Designing an Antibody Against a SocA-like Panacea Domain

A loop tyrosine, flanked by an arginine and a lysine, marks this site on a bacterial antitoxin SocA-like Panacea domain-containing protein. The binder is an antibody Fv. All structures and binding effects here are predicted by computer, not measured in a laboratory.

Target: MTARPIQIAEYILSECKKRWPEQAVSTMKLQKLLYYAQAWSLVWDSTELFEEDFQAWANGPVLPELYQMHRGRYKVDDQWAAAHREASGFPPFIPSTEQGETLDSVIEFYGPRSAQWLSDLTHKEQPWIEARRDCGPLERSNEVITKDSMYEYYDSLA

Starting binder: VH: QVQLVQSGAEVKKPGSSVKVSCKASGGSIRDYLYSWVRQAPGQGLEWMGGIILADDWTNYAQKFQGRVTITADESTSTAYMELSSLRSEDTAVYYCARDPDDDDDEDDPLILGLAIWGQGTTVTVSS VL: QSALTQPASVSASPGQSITISCTGTSSDDDLIDDVSWYQQHPGKAPKLLIFDVNKRPSGVSHRFSGSKSGNTASLTISGLQAEDEADYYCSSTYGFETWVFGTGTKVTVL

Predicted starting complex, target first:
Amino acid sequence: MTARPIQIAEYILSECKKRWPEQAVSTMKLQKLLYYAQAWSLVWDSTELFEEDFQAWANGPVLPELYQMHRGRYKVDDQWAAAHREASGFPPFIPSTEQGETLDSVIEFYGPRSAQWLSDLTHKEQPWIEARRDCGPLERSNEVITKDSMYEYYDSLA
Amino acid sequence: QVQLVQSGAEVKKPGSSVKVSCKASGGSIRDYLYSWVRQAPGQGLEWMGGIILADDWTNYAQKFQGRVTITADESTSTAYMELSSLRSEDTAVYYCARDPDDDDDEDDPLILGLAIWGQGTTVTVSS
Amino acid sequence: QSALTQPASVSASPGQSITISCTGTSSDDDLIDDVSWYQQHPGKAPKLLIFDVNKRPSGVSHRFSGSKSGNTASLTISGLQAEDEADYYCSSTYGFETWVFGTGTKVTVL
């Protein structure tokens, strides 16, 4: 059974707190960490973490449903995520061994980076670029970044 | 409570630059969004850009892209906005603003909104 | 496209209620995502009245309320008082892409 983005968000935020207890996680950074978590889950684990698709917003990939949960906040933590998960009736995410290894690698590599560094990285990568082909650089777009596009690109890097 | 104290009024010639400072007293500058908003005489509010120092994140309104630079210095708790190639239509009051101070660890994280404003800095551009 | 459109002015007598609209001018038919409202008296910095569509900061009178319906946010001032005579601005952002203020509304208490 696939998880929901809020369940994965809680896990990532909890793991980031363990590694960097003095750092808050911005909502922009959380969105990017979820993007790379999904991307590498598709490649390394041959499965999606969640069914929801990212959209190619001007500042990088965003999950609109998760955006609605963090509206009006610049920073979030695992307690915020747990509250939203519980209100929606979902259990905590418990990764398989393979999922745990994938998420550890994603958090170790991307987690120390700034939200802007991550946003800039997505702007250089084909999944976001292709979804924005008909857009100006700052133009608003709700175009979906497909899982197939993500798999194709990030598998080529593996 | 956090207070934002801005640098004093400036008179500038067209083509020059201005750098306005915004010192945060009683709080950290690192983990909050600091925005710059201007208001020309008799006109509305105009967001220019903002910075979150902890995320190394800046964002500028398209109108000001290429002319505005927003920075912050954690050691002095001071944000800066520099506007270059000044024109007469840049005559305005320039405000810094940020989200609420969270001095106590509350159950909720930071709540967005420009709740804390500096007193404003009048910049006059005339020849 | 970025401007949030507000009526230029609204007036009413003391004790009445008024509503100020704020409508997105983008091509998107969806609601404005988050909305804050600011009050500004002449010569002073703006004051935050409402954030996240309908939430009041501590110290803001319950006479101020916010709502959203469709692509329009609204600020309602009930029990209008003389000190409510000021300029009012809405503000919104679309997921950190842009941050915009509305065109502003002058409220006059008759």

Numbering runs sequentially along each chain, and binder residues are labelled heavy or light. Each step modifies the incumbent, the best design so far.

Step 1. Problem: How does heavy T58->L + heavy L110->Y compare with the start? Solution: The score is about level, so the start stays. In CDR-H2, heavy 58 loses its backbone hydrogen bond to target Q116. In CDR-H3, the tyrosine rests against target Y74 and K75, where leucine only grazed the loop. Gain and loss may cancel.

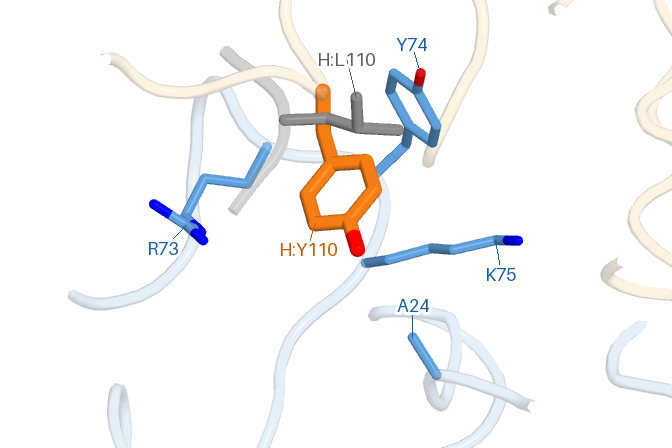
Heavy L110->Y near target R73, Y74 and K75, with the old side chain gray, the new one orange and the target blue. Dashes in these pictures mark polar contacts in a single prediction; the text goes by what most predictions agree on, which may be fewer bonds.

Step 2. Problem: What follows from heavy P109->Q + light F96->T? Solution: The pair is inferior by the score and is dropped. The proline only brushed target R73, while the CDR-L3 phenylalanine lay against target T27, M28 and H70. The variant cannot be placed reliably; lost loop rigidity or lost aromatic packing could be responsible.

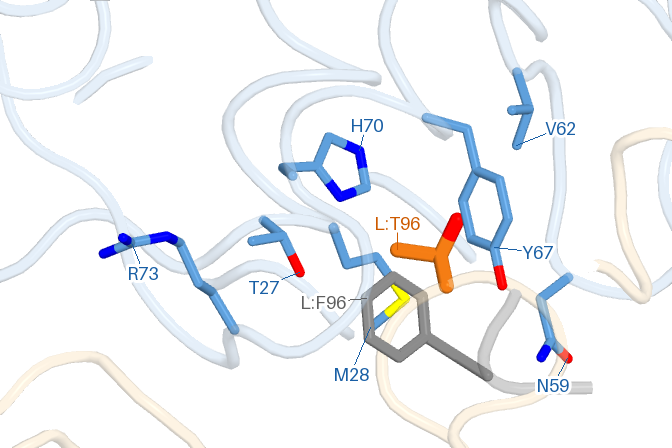
Light F96->T near target T27, M28 and H70.

Step 3. Problem: What does heavy D55->S do in CDR-H2? Solution: By the score, it is inferior. The aspartate hydrogen-bonds to target S26, makes a backbone bond to S114 and touches A115. With serine, no dependable binding position emerges, suggesting that a short, neutral hydroxyl cannot replace the carboxylate.

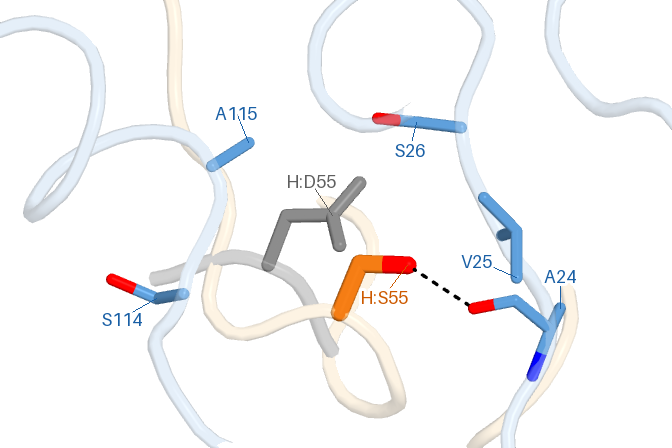
Heavy D55->S near target S26, S114 and A115.

Step 4. Problem: How does heavy L33->Y + light F96->E fare? Solution: It is superior by the score and becomes the incumbent. Heavy 33, in CDR-H1, stays against target Y74. Light 96 leaves target T27, M28 and H70 to lie against W57 and hydrogen-bond with N59, including its backbone. Those polar bonds plausibly help, though the replacements share the credit.

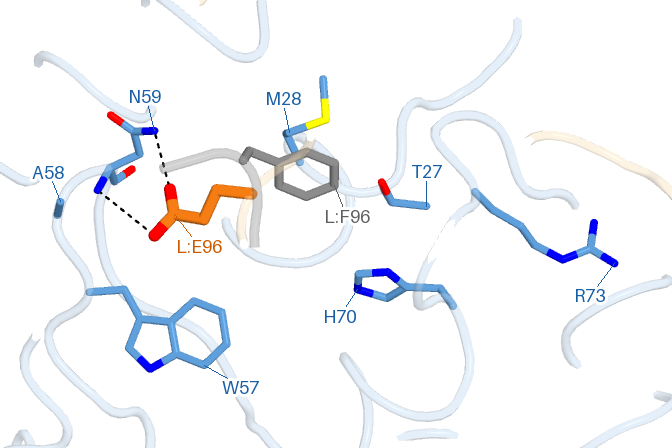
Light F96->E with target M28, W57, N59 and H70.

Step 5. Problem: What is the effect of heavy I52->M in CDR-H2? Solution: The score is essentially unchanged, and isoleucine stays. Flexible methionine keeps the contact with target Y74 and reaches K75, but heavy D99 loses its hydrogen bond and packing with Y74, apparently an even trade.

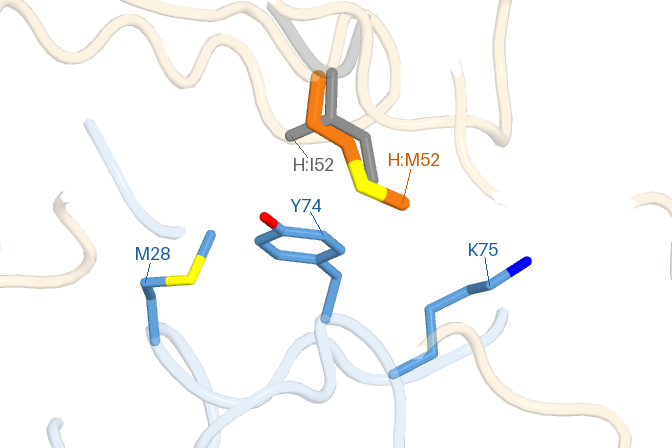
Heavy I52->M beside target Y74 and K75.

Step 6. Problem: What about heavy I52->M + heavy D55->E? Solution: The score rates this pair superior, and both are kept. Methionine trades target Y74 for S26 and K75. Glutamate retains the bonds to target S26 and Q116, reaches K29 and hydrogen-bonds to the A115 backbone. Since methionine alone was neutral, the longer acid probably makes the difference, perhaps with methionine's help.

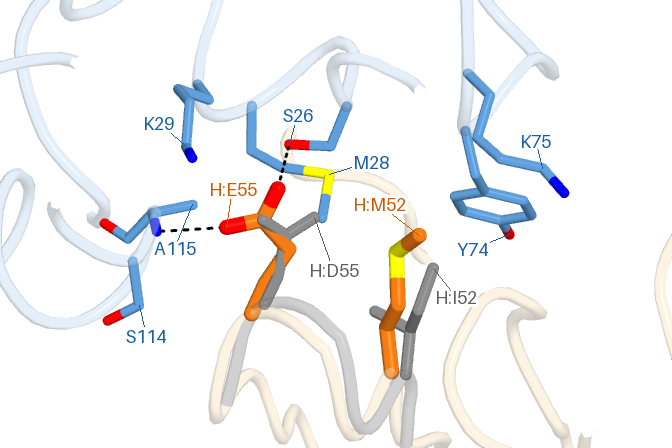
Heavy I52->M + heavy D55->E among target S26, K29, K75 and A115.

Step 7. Problem: Where does heavy E55->T + heavy D56->A rank? Solution: It is far inferior by the score, with no trustworthy docking. The glutamate linked target S26, K29, A115 and Q116, and the aspartate touched S114. Removing both acids probably undermines the hold of CDR-H2 near positively charged K29.

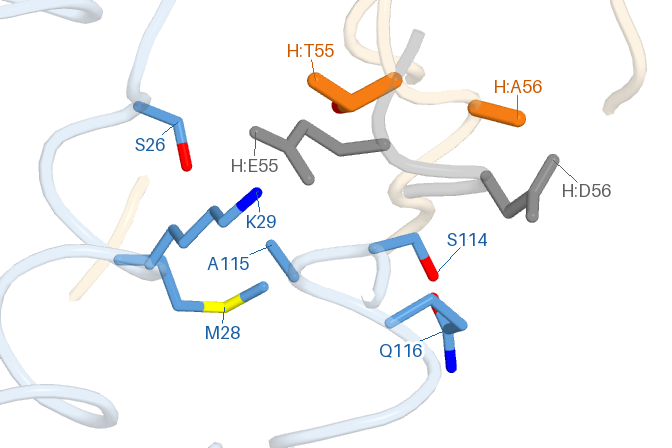
Heavy E55->T + heavy D56->A near target S26, K29 and S114.

Step 8. Problem: How does heavy L110->I + light E97->R perform? Solution: The score finds it inferior. Isoleucine meets target G72 instead of skimming R73, K75 and W80. The CDR-L3 arginine keeps target M28 and adds Y74, but the binder shifts and heavy E55 loses its bond to the target A115 backbone. Added positive charge may suit this basic site poorly.

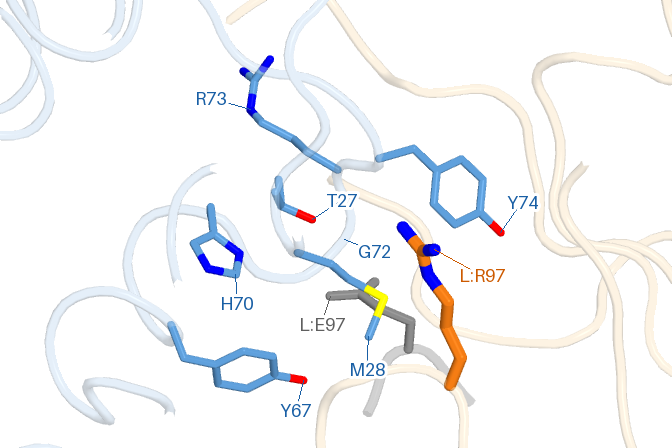
Light E97->R near target M28, R73 and Y74.

Step 9. Problem: What comes of light D33->L + light G95->L? Solution: The incumbent holds, as this pair is inferior by the score. Light 33, in CDR-L1, hardly reaches target Q68 either way. Leucine at light 95 meets target W57 and R140 but loses glycine's backbone hydrogen bond to Y67, which may depend on glycine's conformational freedom.

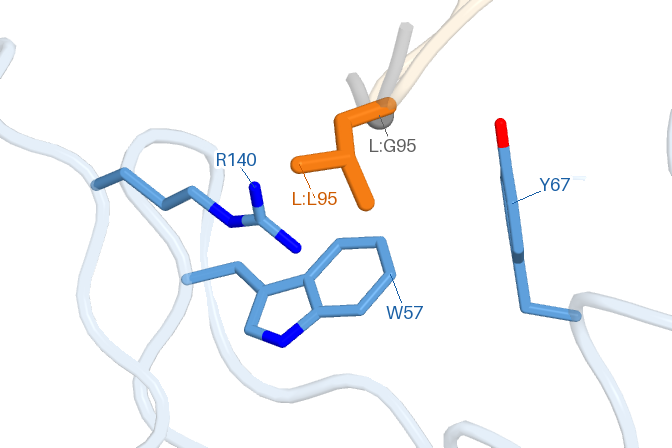
Light G95->L among target W57, Y67 and R140.

Step 10. Problem: How is heavy Y32->W + heavy E55->G judged? Solution: By the score it is far inferior, and its placement is uncertain. The CDR-H1 tyrosine only grazed target K75, whereas glycine removes the side chain that engaged target S26, K29 and A115. That loss is the likelier cause, although tryptophan's bulk may contribute.

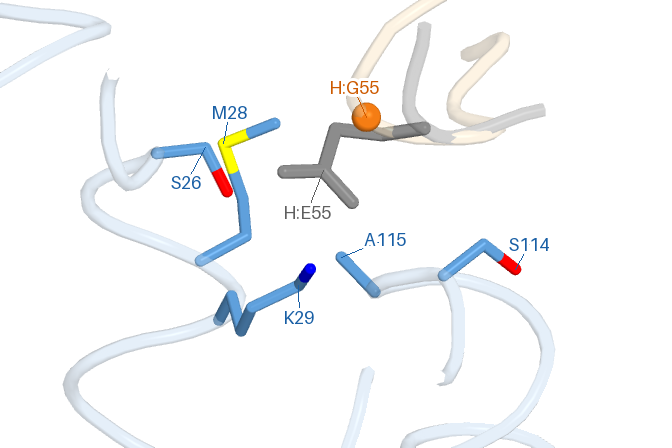
Heavy E55->G, laid onto the earlier design's pose, near target S26, K29 and A115.

Step 11. Problem: What does light E96->Y do alone? Solution: Tyrosine is inferior by the score. Glutamate lies along target W57, A58 and N59, hydrogen-bonding to the last two. Tyrosine touches M28 instead and has just a backbone bond to N59. This isolated comparison suggests that the carboxylate's bonds outweigh aromatic packing here.

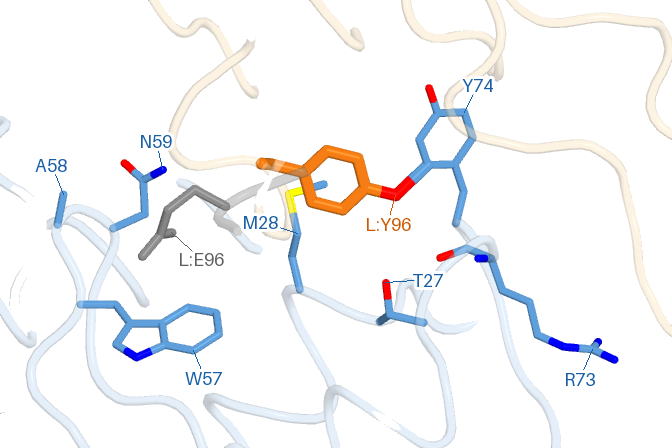
Light E96->Y near target M28, W57, A58 and N59.

Step 12. Problem: What results from heavy Y33->N + heavy D108->E? Solution: This variant is inferior by the score. Asparagine still touches target Y74, though it offers less surface than a ring. In CDR-H3, lengthening the acid loses the salt bridge to target R73. Either replacement could account for the decline.

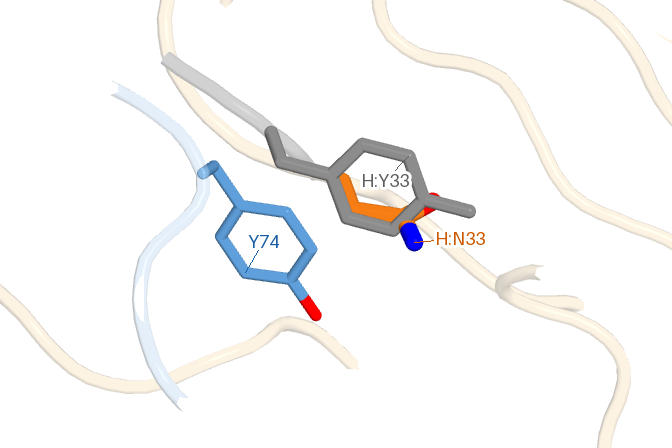
Heavy Y33->N beside target Y74.

Step 13. Problem: How does heavy L112->P in CDR-H3 compare? Solution: Far superior by the score, it becomes the incumbent. Proline lies against target G72 and R73, as leucine did, but heavy G113 now forms a backbone-to-backbone hydrogen bond with G72. Heavy L110 also settles against target W80, and heavy W57 against S119. Proline probably holds the loop in a shape that fits.

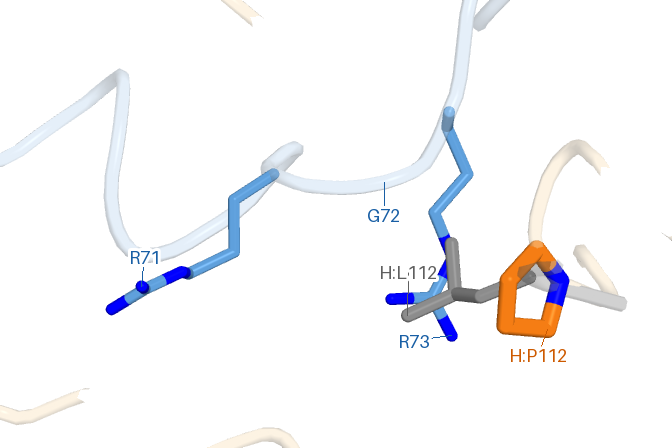
Heavy L112->P beside target R71, G72 and R73.

Step 14. Problem: What happens with heavy A54->D + heavy I111->V? Solution: The score ranks it far inferior. In CDR-H2, alanine just brushed target S114, while aspartate forms a salt bridge with K75. However, heavy D31 and Y32 lose their K75 contacts, and valine loses isoleucine's faint touch on target R73. The new bridge may displace more useful interactions.

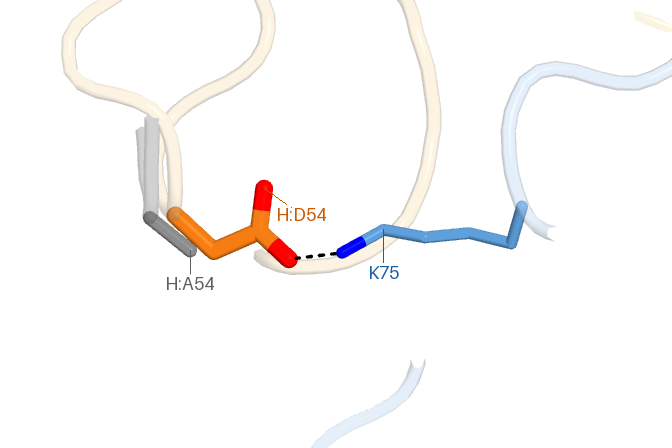
Heavy A54->D beside target K75.

Step 15. Problem: Where does heavy E55->Q + light Y94->V stand? Solution: It is far inferior by the score. Glutamine keeps contacts with target S26, A115 and Q116 but loses the K29 salt bridge and the hydrogen bonds to S26 and S114. In CDR-L3, valine gives up tyrosine's hydrogen bond and close packing with target R140. Both losses probably matter.

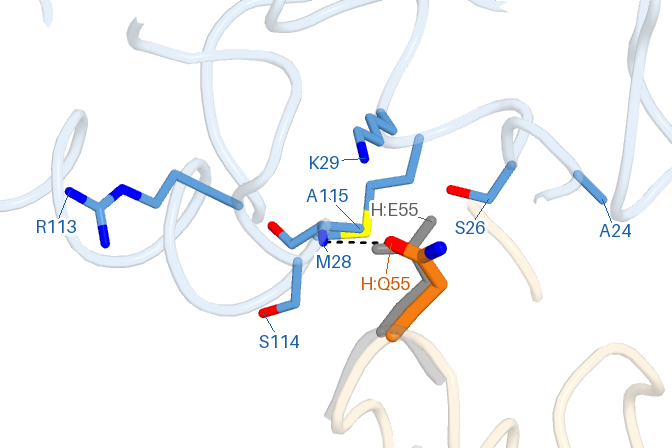
Heavy E55->Q near target S26, K29, S114 and A115.

The best design comes from step 13 and carries heavy L33->Y + heavy I52->M + heavy D55->E + heavy L112->P + light F96->E. It is far superior to the start by the score, and its interface is modelled with confidence.

Final binder: VH: QVQLVQSGAEVKKPGSSVKVSCKASGGSIRDYYYSWVRQAPGQGLEWMGGIMLAEDWTNYAQKFQGRVTITADESTSTAYMELSSLRSEDTAVYYCARDPDDDDDEDDPLIPGLAIWGQGTTVTVSS VL: QSALTQPASVSASPGQSITISCTGTSSDDDLIDDVSWYQQHPGKAPKLLIFDVNKRPSGVSHRFSGSKSGNTASLTISGLQAEDEADYYCSSTYGEETWVFGTGTKVTVL

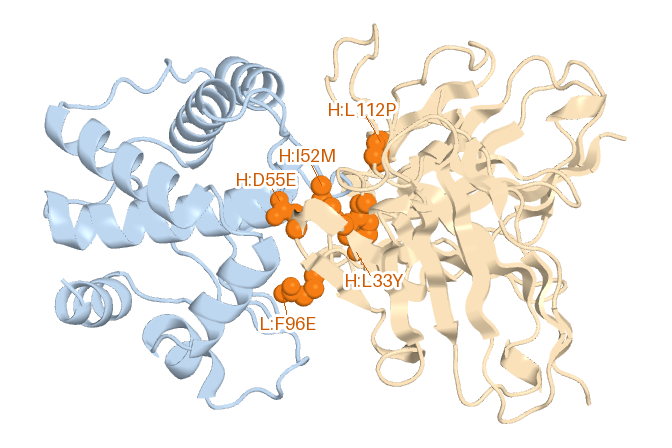
The final complex, target pale blue and binder pale orange, with side chains that differ from the start as orange spheres.

For this target, the predictions favor an acid at heavy 55, preferably a glutamate spanning target S26, K29 and A115, with heavy W57 against target M28 and Q116. Along the target loop from R71 to K75, they favor proline at heavy 112, whose neighbor bonds to the G72 backbone. Tyrosine at heavy 33 covers target Y74 and methionine at heavy 52 touches K75, though neither shows a benefit alone. In the light chain, they favor glutamate at 96 beside target W57, glycine at 95 for the bond to Y67, and tyrosine at 94 against R140.

The predictions disfavor neutral residues at heavy 55 and tyrosine at light 96. On weaker evidence from paired replacements, they also disfavor arginine at light 97, bulk at light 95 and an acid at heavy 54, where a new salt bridge comes with the loss of existing contacts.